# A minibinder against a DUF4440 domain protein

The binder covers a patch of strands, loops and helices on a DUF4440 domain-containing protein from Burkholderiaceae. This surface mixes nonpolar and aromatic side chains with serines, a histidine and exposed arginines.

Target sequence: MTTGPDFFDLAHKLEDTRWQLLLNADANALTDLLSDDLQFVHSSGLKDDKTNYLDAVRAGTVIYRSANSRIETVVPLGDESFVASGALKMEATVRGTERSLHSLFMVVWRREQETWRLVAHQTTLLPA

Starting binder, 70 residues: SSFYRRGIEEGKEEFKKDPKKGLKMLVDLLDKAEEDLRKGRSAGMTRKEMEAIKKELDDIVALYAIAVMQ

Predicted starting complex, target first:
């Protein structure tokens, strides 16, 4: 008997991959992980498409030094997509100043051909 | 001084409407504050007051930069 993917494990692996690329500021590799349909809603309310988000990563205004992401909930939407949510703790540098950050996130991943890609991402920064 | 205070207020208000533009305004103001301190310019403030303005701008810029990236 064939079962569908273990979406919790998949979500965890995809989030880990995304953060490894962000920690290395690897915008080129990140391009392959992002859907052309990407909608990235930032905590400020700014909404980026794929091009604008990659430009922001390349600009390096925020440098991530560490990230600890925890997937808390995964809801499959058939076999080809899922919604995941969780919490993220980060250390980042902005203009030489270190900041510890805590946020909640909700993401949508979709399989496009044979590759899972990030389609939507929304973050809420939590107060200190 | 009213120059820096107005600049901070204007940048914060612009951030509510256009986060990238507001952040750029505040970064430019922070850059100016750093230059003024380096050259001993005070905009009618003491050095201590100028350093406090720079500290405030550092914190605002960091928060806003993070909020447009996260």

All structures and outcomes here are computed, not measured, with each change judged by how a prediction rates the interface.

## A65G

Binder A65, in the third helix, rests against target V94. With glycine there, the design scores below the start and has no reliable predicted placement. Losing the methyl group probably costs both packing and helix stability.

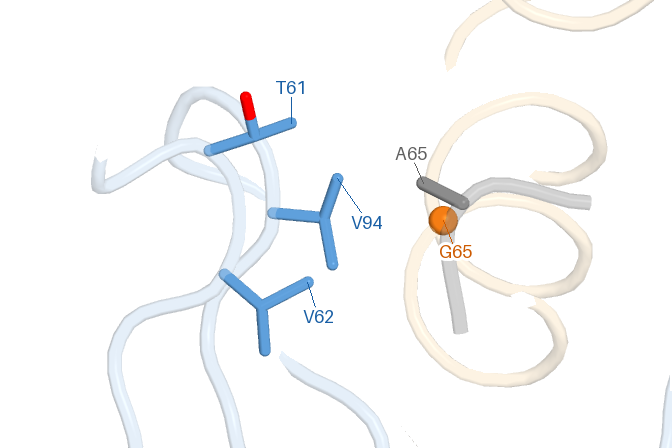
A65G near target T61, V62 and V94, with the old side chain gray, the new one orange and target residues blue. These views use one predicted model apiece and draw its polar contacts as dashes; only those that persist from model to model count as bonds in the text.

## I66G, M69L and Q70F

These swaps alter the binder's C-terminal end. I66 lies against target V94, R99, L101 and L125, and M69 against target A56, V57 and V62. Q70 hydrogen-bonds to target H42, S43 and Y64.

The result scores far below the start, with its position on the target uncertain. Stripping away isoleucine's bulk or glutamine's polar amide could be costly, but the effects cannot be separated.

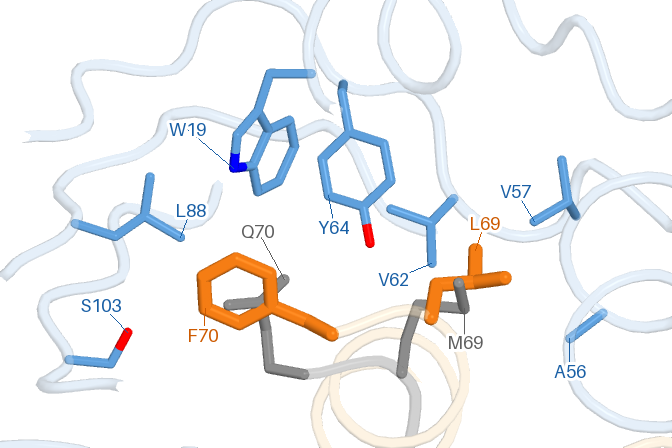
Q70F and M69L among target W19, A56, V57, V62 and Y64.

## V68Y

Binder V68 touches target L46 and forms a backbone hydrogen bond to target H42. Tyrosine scores far below the start. No dependable binding arrangement emerges, perhaps because a large, rigid ring is hard to accommodate here.

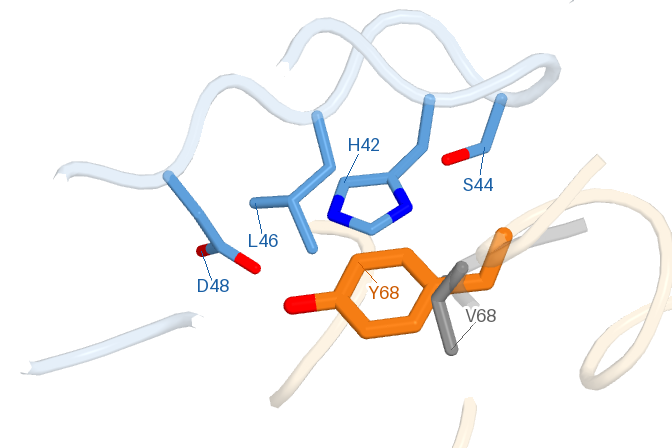
V68Y, laid onto the earlier design's pose, beside target H42, S44, L46 and D48.

## A67H

Binder A67 sits against target S44, and its backbone hydrogen-bonds to the target's S43–S44 loop. This swap scores below the start and leaves the docking in doubt. A polar ring may fit poorly so close to the loop.

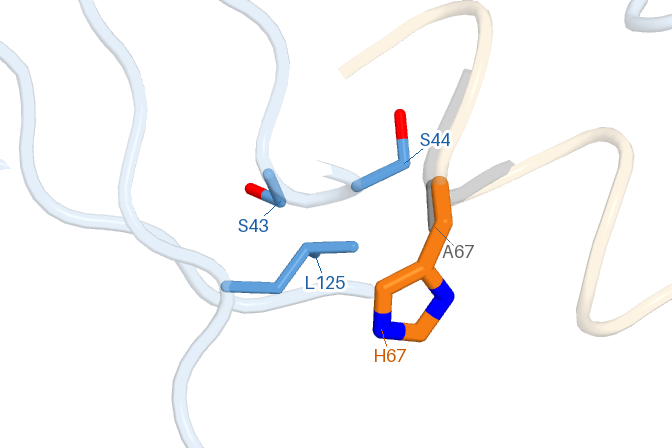
A67H beside target S43, S44 and L125.

## V68L

Leucine replaces the binder valine next to target H42 and L46, and the design scores about level with the start. Both contacts persist, suggesting that a longer aliphatic chain fits. Elsewhere, binder Q70 gains a hydrogen bond to target S103, while binder P19 and K20 lose packing. The starting design is kept.

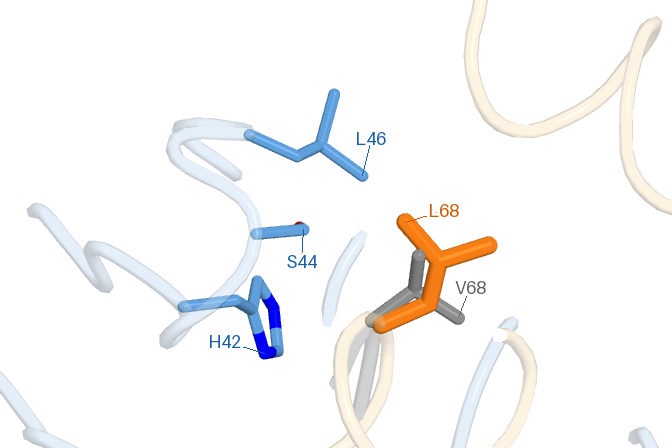
V68L with target H42, S44 and L46.

## D36N

Binder D36, in the second helix, has no lasting contact with the target. Asparagine scores above the start, making this the best design so far.

N36 makes no steady contact either. Binder Q70 gains a backbone hydrogen bond to target T123 and loses contact with target M90. Any effect of removing the charge is presumably indirect.

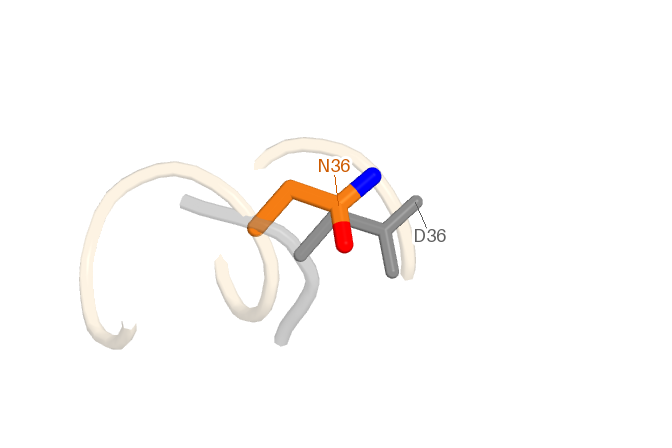
D36N, with no target residue near enough to draw.

## Q70R

The binder's terminal Q70 now lies against target W19 and Y64, with hydrogen bonds to target H42, S43, Y64 and T123. Arginine scores far below the best design so far, and the binder cannot be placed with confidence. This partly aromatic site probably suits a neutral amide better than a longer, charged group.

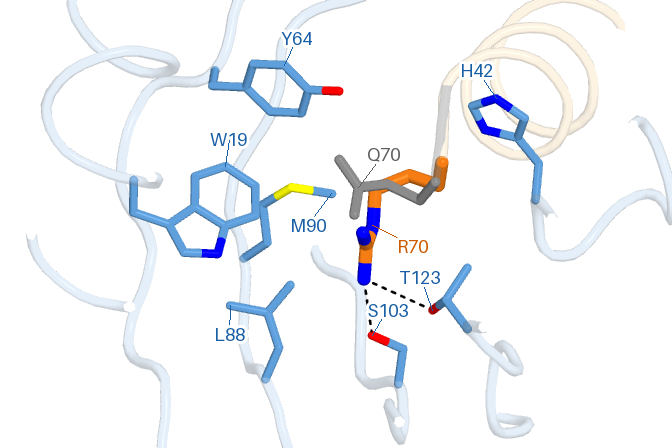
Q70R among target W19, H42, Y64, M90 and T123.

## A67D

Aspartate replaces the binder alanine that packs against and hydrogen-bonds to target S44. The score falls far below that of the best design so far, without a trustworthy complex. Together with histidine, this suggests that polar groups are unwelcome here, possibly because they become shielded from water.

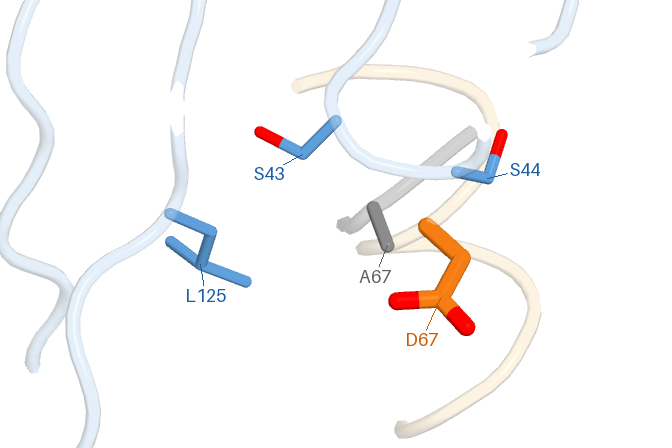
A67D next to target S43, S44 and L125.

## L30F, I66L and A67V

Binder L30 leans on target R95, and A67 on target S44. Binder I66 nestles among target V62, M90, A92, V94, R99 and L101.

Together the swaps score far below the best design so far, and the docking is unresolved. All three remain nonpolar, so shape may be responsible, though no single swap can be blamed.

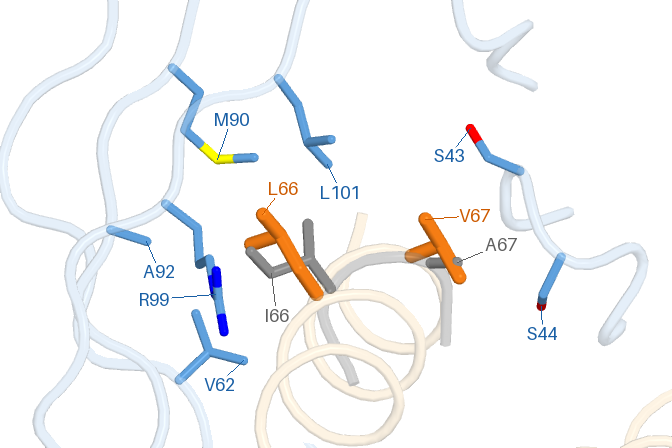
I66L and A67V near target S43, S44, V62, M90, A92 and L101.

## M69I

Binder M69 reaches target A56, V57 and V62 and makes a backbone hydrogen bond to target H42. Isoleucine scores far below the best design so far and yields no convincing placement. Methionine's flexible, unbranched chain probably enters this nonpolar recess in a way that a branched one cannot.

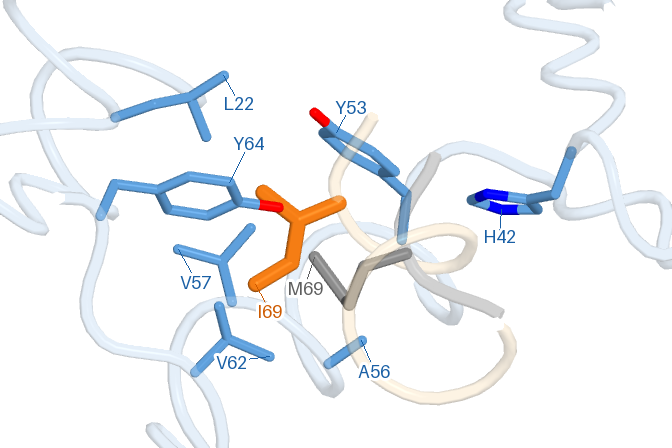
M69I among target H42, Y53, A56, V57 and V62.

## P19K, E34D and A62G

Binder P19 contacts target S44 and L46, E34 forms a salt bridge with target R95, and A62 packs against target V94, T97 and R99. This combination scores below the best design so far.

K19 and D34 preserve their predecessors' contacts, but G62 only grazes target V94 and R99. Binder L63 also loses contact with target R99, although binder D59 gains a salt bridge to it. Thinner packing is a plausible cause, but this design cannot isolate it.

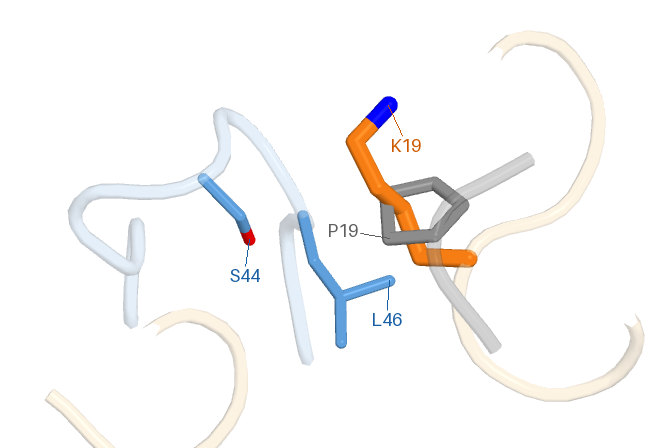
P19K beside target S44 and L46.

## S42L, D58E and V68M

Binder S42 sits in a loop with no regular target contact, D58 brushes target T97, and V68 meets target H42 and L46. The trio scores above the best design so far, and all three swaps are carried forward.

Each new residue has the same contacts as the old, leaving the gain unexplained and the credit unassigned. Like leucine, methionine appears to fit at position 68.

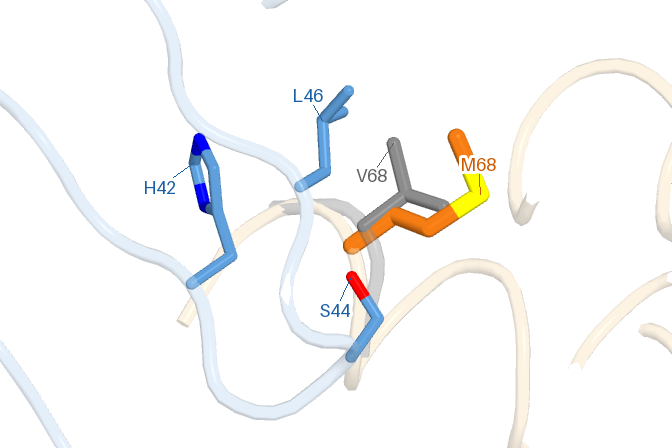
V68M with target H42, S44 and L46.

## E10D

Binder E10, in the first helix, does not steadily touch the target. Shortening it to aspartate leaves the score essentially unchanged. D10 keeps the charge and likewise makes no lasting contact, and the swap is not retained.

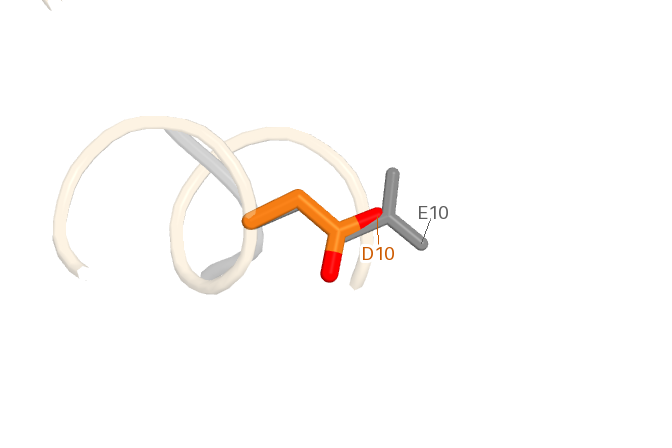
E10D, with no target residue close enough to show.

## A62G

This time the binder alanine against target V94, T97 and R99 is changed alone. The design scores far below the best design so far.

Glycine again makes only glancing contact. Binder L63 loses its packing on target R99, and binder I66 its packing on target M90. Binder D59 trades its backbone hydrogen bond to target R99 for a salt bridge. The alanine probably helps to seat and stiffen the helix.

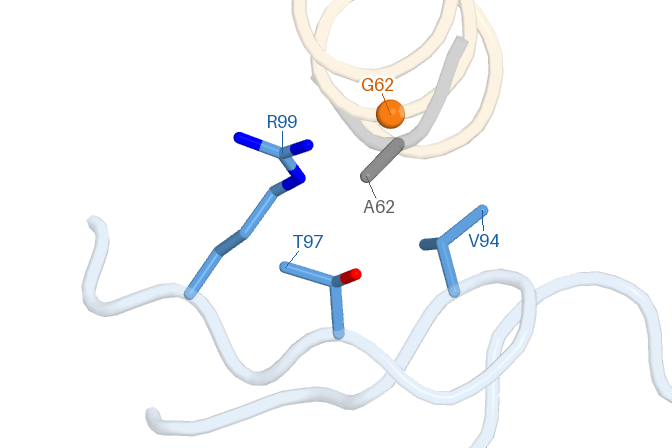
A62G facing target V94, T97 and R99.

## D59P

Binder D59, in the third helix, has a backbone hydrogen bond to target R99. Proline scores far below the best design so far. The bond survives, so the contacts do not explain the drop. Proline may strain the helix, and it removes a negative charge near the arginine.

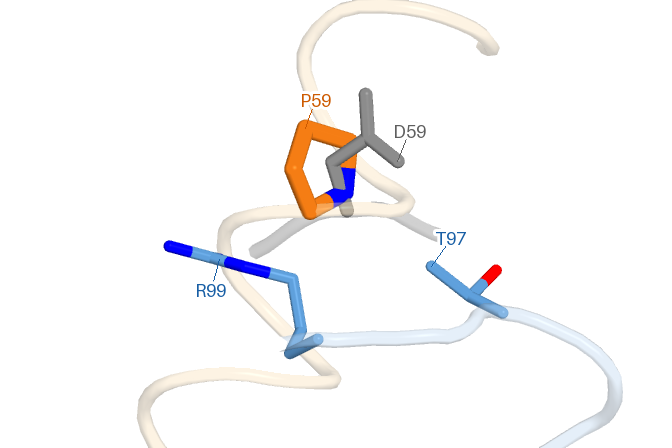
D59P near target T97 and R99.

## D59V

Valine replaces the same aspartate, bonded to target R99, and scores below the best design so far. V59 makes only faint contact with that arginine. Binder I66 loses target M90, while binder Q70 loses its bond to target T123 and picks up target L125. Both replacements at position 59 remove the acid and are less suited to a helix, and either property could matter.

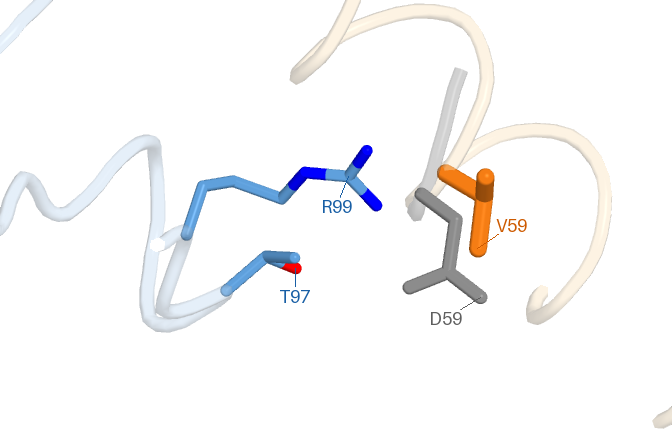
D59V near target T97 and R99.

## A67L

Binder A67 touches target S44 and is hydrogen-bonded through its backbone to target S43 and S44. With leucine, the design scores above the best design so far and replaces it.

L67 keeps those bonds and adds packing against target S43 and L125, though binder Q70 loses its backbone bond to target S43. Leucine probably supplies nonpolar reach that histidine and aspartate cannot. Valine, tried only in combination, is shorter and branches nearer the backbone.

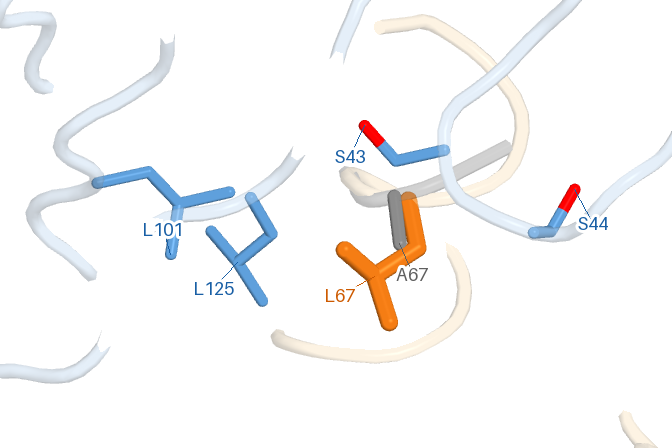
A67L with target S43, S44, L101 and L125.

## The resulting design

The best design overall carries D36N, S42L, D58E, V68M and A67L. It scores far above the start, and its interface is predicted with confidence.

Final binder: SSFYRRGIEEGKEEFKKDPKKGLKMLVDLLDKAEENLRKGRLAGMTRKEMEAIKKELEDIVALYAILMMQ

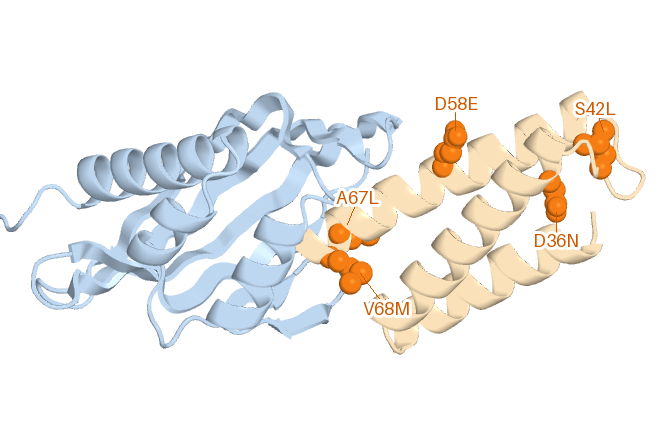
The final complex, with the target pale blue, the binder pale orange and the changed side chains as orange spheres.

## What this target wants from a binder

The predictions favor an interface carried by the binder's third helix and terminal residue. Alanines at binder positions 62 and 65 fit against target V94, and I66 occupies the patch around target V62, M90, A92 and L101. Position 67 favors leucine, reaching target L125 while its backbone bonds to the target's S43–S44 loop.

Binder position 68 accepts valine, leucine or methionine beside target H42. Position 69 favors methionine against target A56, V57 and V62, and position 70 glutamine against target W19 and Y64. At the edge, binder D59 is preferred near target R99. Binder D31 and E34 pair with target R95, although neither is tested alone.

The predictions disfavor glycine at binder positions 62 and 65, proline or valine at 59, histidine or aspartate at 67, tyrosine at 68, isoleucine at 69 and arginine at 70. Even a swap that preserves nonpolar character needs to match the shape of its site.